# Stepwise mutation of a nanobody against a CYTH domain-containing protein

## Sequences and site

The target was a CYTH domain-containing protein from *Lactococcus fujiensis*, and the sequence used may represent only one domain of it. The binder was a nanobody of 113 residues.

Target: MHTRQEEEIMKDWNEITVMLKMTKSEAIAQLLKMGYQHEITYLIQDYYYLPSTADLSKDTLDLLNDMVLIRKFNESVKLTIKRKKYDSDGSIISQTNTDLPVENFIKAEQFLKELGYTRVMEIYDEAYIVNKDGLGFAVENVNNGDWLMLEIEENEFYPQIKDLKAKLDESGLHYDDSDYFVKKAQLVYNQHMKNI

Starting nanobody: EVQLVESGGGVVQPGGSLRLSCVASRITDDLLFMAWYRQTPGNQRDWLATILGGTYINYADSVKGRFTVSRDNAKNTVYLQMNSLRPEDTALYYCRDGFGRYWGQGTLVTVSS

Backbone model:
């Protein structure tokens, strides 16, 4: 029997993300059975760009911090720069976004192209949000079913990663327990690089 | 950090209307969804409505048709329009960000005959 020794450090917020080992409909049915209720469903389309000067030998997580995104959500389009820092176990320490709303996707992309940026991947994330007693689960269908993930963020009542893991186990969902900090953009990028 | 302040609660007669406001320190993130809850003493908070962006809206069955949620991003404000109020709507009303990292302190609605 192996017990992971948990080290707690100061972080902006705590979250876990796991790969589900079940279908989207099975996961939703299980959460509804456990008393969660559908709160909202949304779709985000992210387009990732790297500068021509990027050092492609860098680790993928570092390379992701060199990227600029164009995000389409609802009727809005924005340029986004994300800065993420990770702990040694893969958990997030901090994340900040610098966002610039733009009126036109085509012109925003042309602007990046003229700066020497090239689109390297796209991520479509359909998120089905359920809630029970203030705790939310996001069932994320990524790139039309290529990956099904579950994300849980801290809230007022469950502020620590150990609390989030306990609630995940309570849910009865089937998931891959080898990685609680699945990084959607890393997976998609690495898949694209394998196909080149 | 997000700070949330509810206002607009008060005393109304059955059948009356109230409009609640929730002013947030930041609603510039389109992914930050906002929700309304209510709580009576000794009970858990009940979800009422959620709004994300301008077009994603959902309601609990108990308030559908009587309550309307809306937002004004220029004012960083989310509204709950409550119509046809009943005594059982008497509660402390809260707004909540995203997954519930931040809650307001609540605004009291009393519906009494």
């Amino acid at each position: 029997m192996h017990t992971r020794q948990e080290e707690e450090i100061m972080k902006d917020w705590n979250e876990i993300t796991v790969m589900l080992k079940m279908t989207k409909s099975e996961a939703i049915a299980q959460l509804l059975k456990m008393g969660y209720q559908h709160e909202i469903t949304y779709l985000i389309q992210d387009y990732y760009y790297l500068p021509s000067t990027a050092d492609l030998s860098k680790d993928t997580l570092d390379l992701l911090n060199d990227m600029v995104l164009i995000r389409k959500f609802n009727e809005s389009v924005k340029l986004t720069i994300k800065r993420k820092k990770y702990d040694s176990d893969g958990s997030i320490i901090s994340q900040t976004n610098t966002d610039l709303p733009v009126e036109n996707f085509i012109k925003a992309e042309q602007f990046l192209k003229e700066l020497g940026y090239t689109r390297v991947m796209e991520i479509y994330d359909e998120a089905y949000i359920v809630n029970k007693d203030g705790l939310g689960f996001a069932v994320e269908n990524v790139n039309n079913g290529d990956w099904l993930m579950l994300e849980i963020e801290e809230n007022e009542f469950y502020p620590q990663i150990k609390d989030l893991k306990a609630k995940l186990d309570e849910s009865g969902l089937h998931y891959d327990d080898s990685d609680y900090f699945v990084k959607k953009a890393q997976l998609v990028y690495n898949q694209h690089m394998k196909n080149i | 950090e997000v700070q949330l302040v509810e206002s607009g609660g008060g005393v109304v007669q059955p059948g009356g209307s109230l409009r609640l406001s929730c002013v947030a320190s930041r609603i510039t993130d389109d992914l930050l969804f906002m929700a309304w809850y209510r709580q009576t003493p000794g009970n858990q908070r009940d979800w009422l409505a959620t709004i994300l962006g301008g077009t994603y809206i959902n309601y609990a069955d108990s308030v559908k048709g009587r309550f309307t949620v809306s937002r004004d991003n220029a004012k960083n404000t989310v509204y709950l329009q409550m119509n046809s109020l009943r005594p059982e709507d008497t509660a402390l009303y809260y707004c909540r960000d995203g997954f519930g990292r931040y809650w307001g302190q609540g605004t009291l609605v009393t519906v009494s005959s």

Both chains are numbered sequentially as shown, so the nanobody positions do not follow an antibody numbering scheme. The structures were computed models, and the direction of every change in binding was likewise a prediction, with no measurement to confirm it.

The modelled site on the target combined two kinds of surface. Its strands offered hydrophobic and aromatic side chains, among them I40, Y42, F73, I129, F137 and A138. Around these lay acidic residues, including E39, E153, E154 and E156. In the starting model, CDR2 of the nanobody lay over I40, Y42 and F73, while F99 in CDR3 packed on I129, A138 and E153. Two binder arginines also faced this surface: R96 formed a salt bridge with E39, and R101 packed on W13 and E154.

Each step below was built on the reference, meaning the best design up to that point.

## Step 1: L52V

L52V replaced a CDR2 leucine with the smaller, branched valine. The variant's affinity for the target was estimated to be far higher than that of the starting design, and it became the reference. L52 had packed on Y42 and F73 of the target; V52 kept both contacts and added I40. Valine probably suited this hydrophobic patch because it remained nonpolar, although one extra contact hardly accounts for so large a predicted gain.

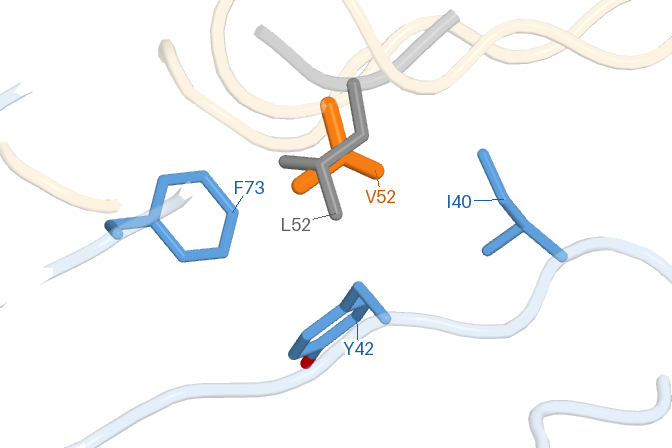
Close-up of L52V with target residues I40, Y42 and F73, showing the old side chain in gray, the new one in orange and the target's residues in blue. Here and below, any dashes link polar atoms that lie close in one sampled model; only those that persist from model to model count as bonds in the text.

## Step 2: I57L

I57L exchanged one aliphatic side chain for another near the end of CDR2. The mutation was predicted to leave the interaction with the target essentially alone, so the reference was unchanged. Both I57 and L57 made only marginal contact with I40 of the target. The similar size and polarity of the two residues plausibly explain the small effect.

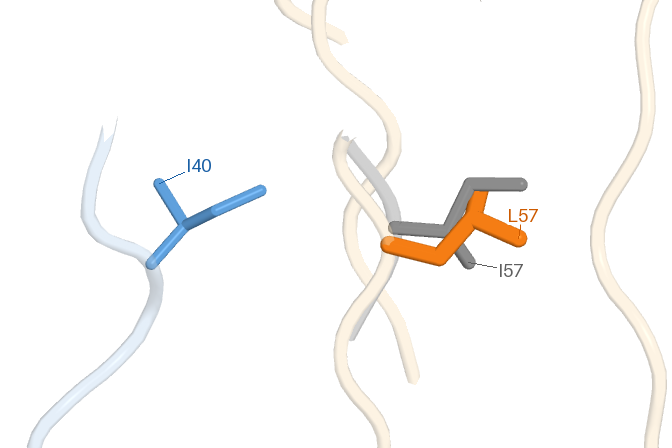
Close-up of I57L with target residue I40.

## Step 3: D29R/Y56E

This step reversed a charge in CDR1 (D29R) and placed an acid in CDR2 (Y56E). The pair was likely a setback, and the reference was kept. D29 had lain near N97 and D99 of the target with little contact, whereas R29 formed a salt bridge with E153. Y56 had packed on I40, Y42, F73 and N74; E56 retained I40 and F73 and hydrogen-bonded to N74. Losing the aromatic ring may have outweighed the new polar contacts, but the two mutations were not separated.

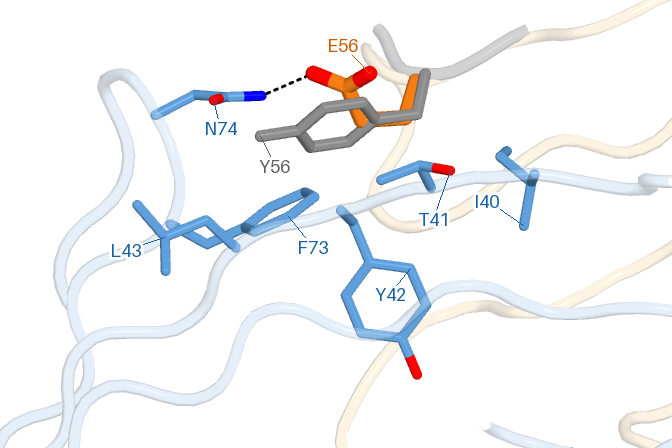
Close-up of Y56E with target residues I40, T41, Y42, L43, F73 and N74.

## Step 4: I57S

I57S put a small polar side chain at the CDR2 position previously tested with leucine. The variant, modelled in complex with the target, was seemingly a weaker binder, and it was not carried forward. S57 touched I40 of the target as slightly as I57 had. Elsewhere, T55 lost its hydrogen bond to N74, while F33, Y56 and N58 gained contacts. The contacts therefore do not explain the result clearly; the loss of hydrophobic character at position 57 is one possible reason.

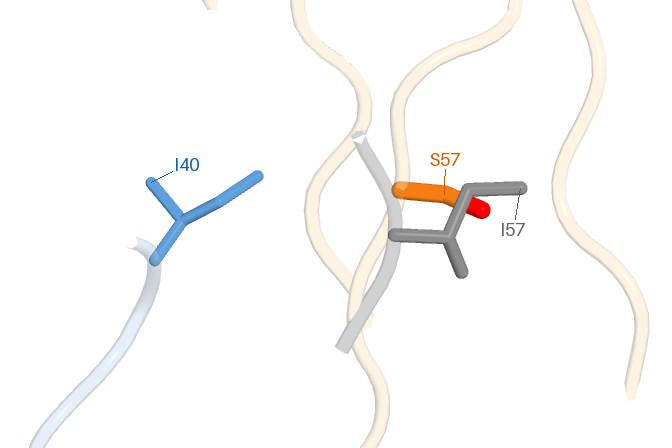
Close-up of I57S with target residue I40.

## Step 5: F99D

F99D replaced the central aromatic residue of CDR3 with an acid. The model carrying it was predicted to underperform the reference by a wide margin, so F99 was retained. In the reference, F99 packed on I129, G136, A138 and E153 of the target. In the variant the nanobody adopted a different pose, with D99 only grazing K24 and N141. A charged side chain was probably a poor match for the hydrophobic part of this surface, and the nearby E153 would be expected to repel it.

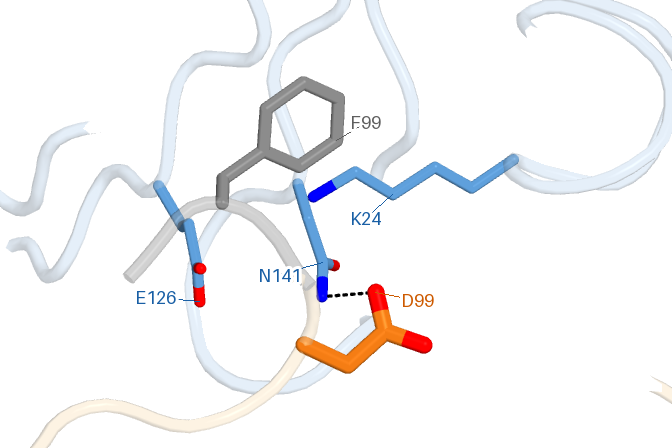
Close-up of F99D with target residues K24, E126 and N141, the old binder being laid onto the new pose.

## Step 6: F33L/F99L

Here two phenylalanines became leucines, one in CDR1 (F33L) and one in CDR3 (F99L). The double variant's affinity was estimated to be higher than that of the reference, which it replaced. F33 had packed on E39 of the target, whereas L33 made only slight contact with E39, Y42 and I129. L99 kept the packing of F99 on I129, G136, A138 and E153 and added F137. Its backbone also hydrogen-bonded to the backbone of G136 and to E153. The fuller contacts at position 99 may have contributed, but the gain belongs to the pair, since neither mutation was tested alone.

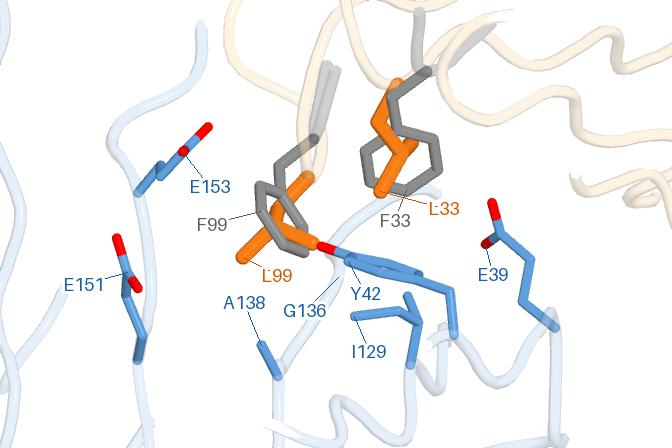
Close-up of F99L and F33L with target residues E39, Y42, I129, G136, A138, E151 and E153.

## Step 7: D30L/G100R

D30L removed an acid from CDR1, and G100R introduced a large basic residue into CDR3. Together they were predicted to weaken the interaction greatly, and the reference stood. Neither D30 nor L30 had a steady target contact. G100 had lightly touched G134, N155 and E156; R100 instead formed a salt bridge with the target's D99 but sat close to the like-charged K78. The pose shifted, and L99 lost its backbone hydrogen bond with G136. Bulk and charge in place of glycine may have disturbed the fit, though D30L cannot be excluded as a contributor.

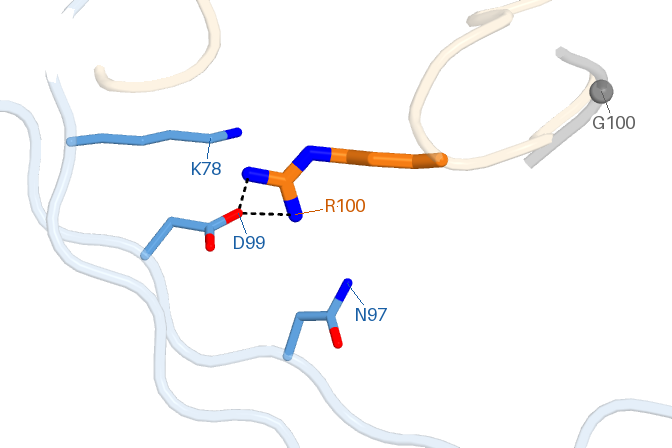
Close-up of G100R with target residues K78, N97 and D99, the old binder being laid onto the new pose.

## Step 8: T28I

T28I made a CDR1 position more hydrophobic. It was likely a wash, and the reference remained in place. Neither T28 nor I28 made a steady contact with the target, which fits the negligible predicted effect. The framework residue W47 lost its packing on Q37 without an evident penalty.

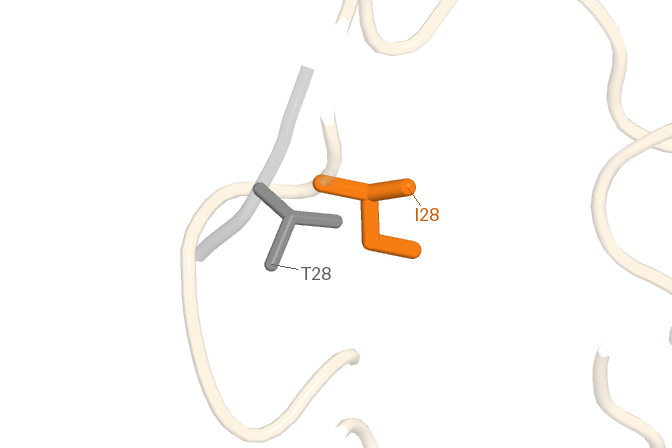
Close-up of T28I, with no target residue close enough to be drawn.

## Step 9: L99H

L99H returned to the centre of CDR3 with a polar aromatic residue. The variant appeared in modelling to be a weaker binder, so L99 was kept. L99 had packed on I129, G136, F137, A138 and E153 of the target, with backbone hydrogen bonds to G136 and E153. H99 packed only on I129 and E153, and both hydrogen bonds disappeared. Histidine's polarity was probably less suited to this largely hydrophobic surface.

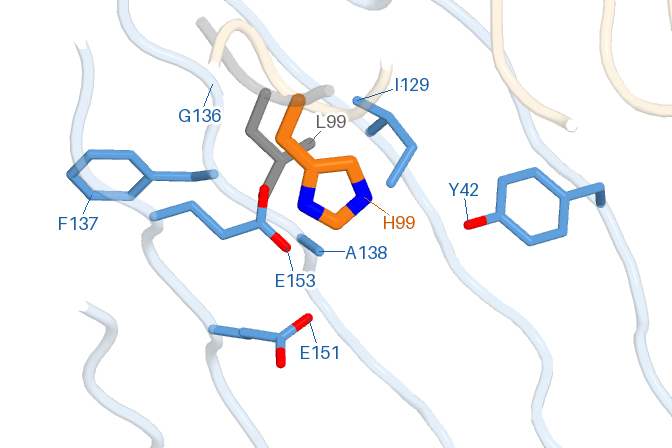
Close-up of L99H with target residues Y42, I129, G136, F137, A138, E151 and E153.

## Step 10: Y56L

Y56L replaced the CDR2 tyrosine with an aliphatic residue. This variant was predicted to match the reference in binding the target and did not displace it. Y56 had packed on Y42, F73 and N74, and its side chain had hydrogen-bonded to the backbone of L43. L56 lost that bond and the contact with N74 but packed on I40, Y42 and F73. Continued hydrophobic packing may have offset the lost polar contact.

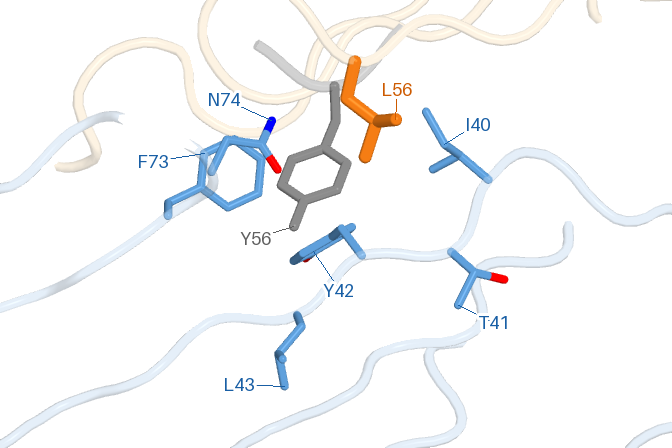
Close-up of Y56L with target residues I40, T41, Y42, L43, F73 and N74.

## Step 11: R101F

R101F exchanged a basic CDR3 residue for an aromatic one. Its affinity was estimated to be lower than that of the reference, which was retained. R101 had packed on W13 and formed a salt bridge with E153 of the target. F101 packed on G136 and E154 instead, and neighbouring Y102 gained contacts with E154 and N155. These did not appear to compensate, plausibly because an uncharged ring cannot replace a salt bridge on an acidic surface.

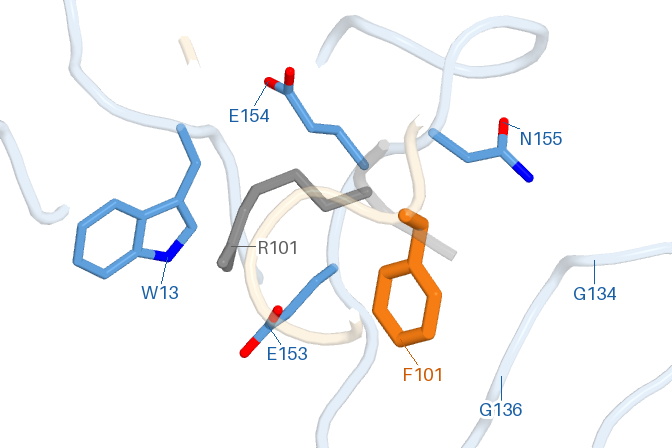
Close-up of R101F with target residues W13, G134, G136, E153, E154 and N155.

## Step 12: N58S

N58S shortened a polar CDR2 side chain. The mutation was predicted to make little difference to binding, and N58 stayed in the reference. Both N58 and S58 hydrogen-bonded through the side chain to the backbone of E39 and packed on I40 of the target. Serine is smaller but still polar, which probably allowed it to preserve these contacts.

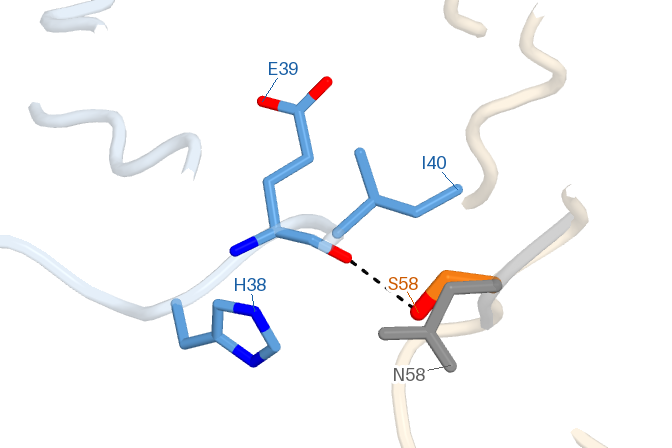
Close-up of N58S with target residues H38, E39 and I40.

## Step 13: G98V/G100H

This step filled two glycine positions in CDR3, with valine (G98V) and histidine (G100H). The combination was likely a severe setback, and the reference was unchanged. G98 had only brushed E153 of the target, and V98 only brushed E39. H100 hydrogen-bonded to the target's D99, but the pose shifted, and V52, T55 and Y56 each lost packing in CDR2. The added side chains may have been too bulky for this part of the loop; the model does not show which one mattered more.

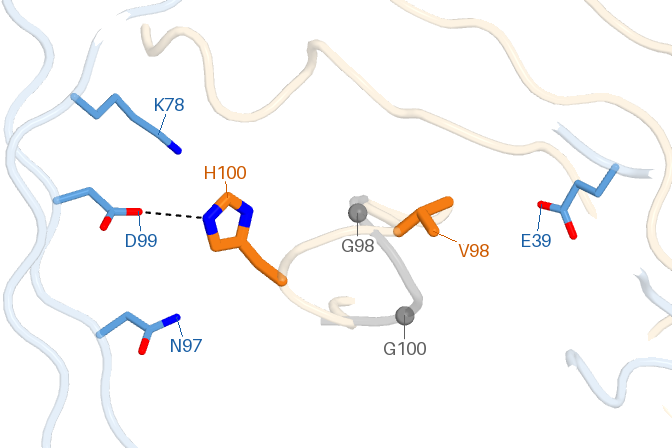
Close-up of G100H and G98V with target residues E39, K78, N97 and D99, the old binder being laid onto the new pose.

## Step 14: T28I/Y56L

T28I and Y56L, each examined singly above, were combined here. The double variant, modelled in complex with the target, was seemingly no different as a binder, and the reference was kept. I28 again lacked a steady target contact. L56 again exchanged the bond to the backbone of L43 for packing on I40, Y42 and F73. The outcome agreed with the two single mutations, suggesting that neither depended strongly on the other.

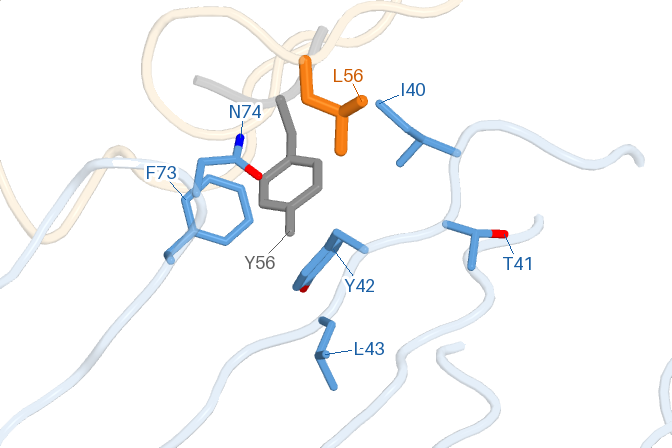
Close-up of Y56L with target residues I40, T41, Y42, L43, F73 and N74.

## Step 15: Y56W/N58L

Two neighbouring CDR2 positions were made bulkier or more hydrophobic, through Y56W and N58L. The resulting model was predicted to fall far short of the reference, which was not replaced. W56 packed on I40 and F73 and hydrogen-bonded to the backbone of T41, but lost Y42 and N74. L58 still packed on I40 but lost the bond to the backbone of E39, as expected of a side chain that cannot form hydrogen bonds. That loss may have contributed, though the effect cannot be divided between the mutations.

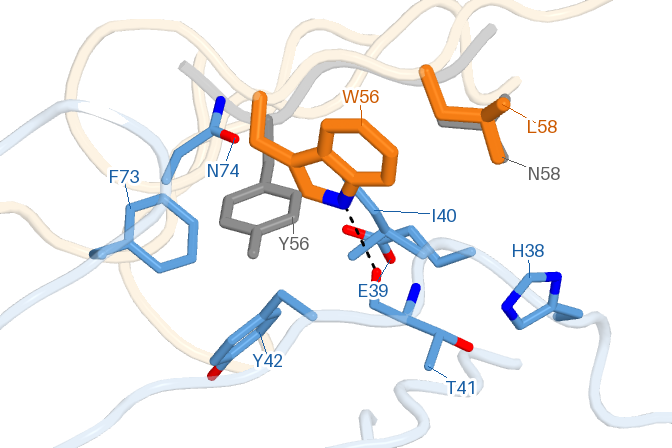
Close-up of Y56W and N58L with target residues H38, E39, I40, T41, Y42, F73 and N74.

## The final design

The best design overall was the reference established at step 6, which carried L52V, F33L and F99L. It was predicted to bind far better than the starting nanobody.

Final nanobody: EVQLVESGGGVVQPGGSLRLSCVASRITDDLLLMAWYRQTPGNQRDWLATIVGGTYINYADSVKGRFTVSRDNAKNTVYLQMNSLRPEDTALYYCRDGLGRYWGQGTLVTVSS

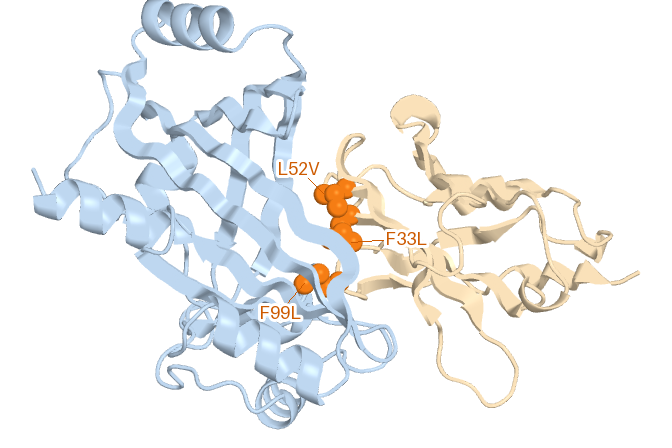
The whole final complex, with the target in pale blue, the binder in pale orange and the side chains that differ from the start as orange spheres.

## What this target wants from a binder

The predictions favor a nonpolar side chain at position 99, facing I129, F137 and A138 of the target. Leucine served there in the final design, whereas aspartate and histidine were both predicted to be worse. Leucine's advantage over phenylalanine is less certain, because F99L was tested only together with F33L.

In CDR2, valine at position 52 was favored over leucine against I40, Y42 and F73. Position 56 appeared to accept tyrosine or leucine; glutamate and tryptophan occurred only in weaker double variants. At position 58, a small polar residue able to bond to the backbone of E39 was favored, with asparagine and serine seeming equivalent. Position 57 tolerated isoleucine or leucine better than serine, for reasons the contacts leave open.

The acidic rim favored a basic residue at position 101, where arginine paired with E153. R96, paired with E39, and T50, hydrogen-bonded to E39, looked like useful anchors too, but neither was varied.

The predictions advise against charge or strong polarity at position 99 and against losing the arginine at 101. They also urge caution about filling the glycines at 98 and 100, since both variants that did so shifted the pose, although each carried a second mutation. Position 28, which had no steady target contact, offered little to gain with the one substitution tried.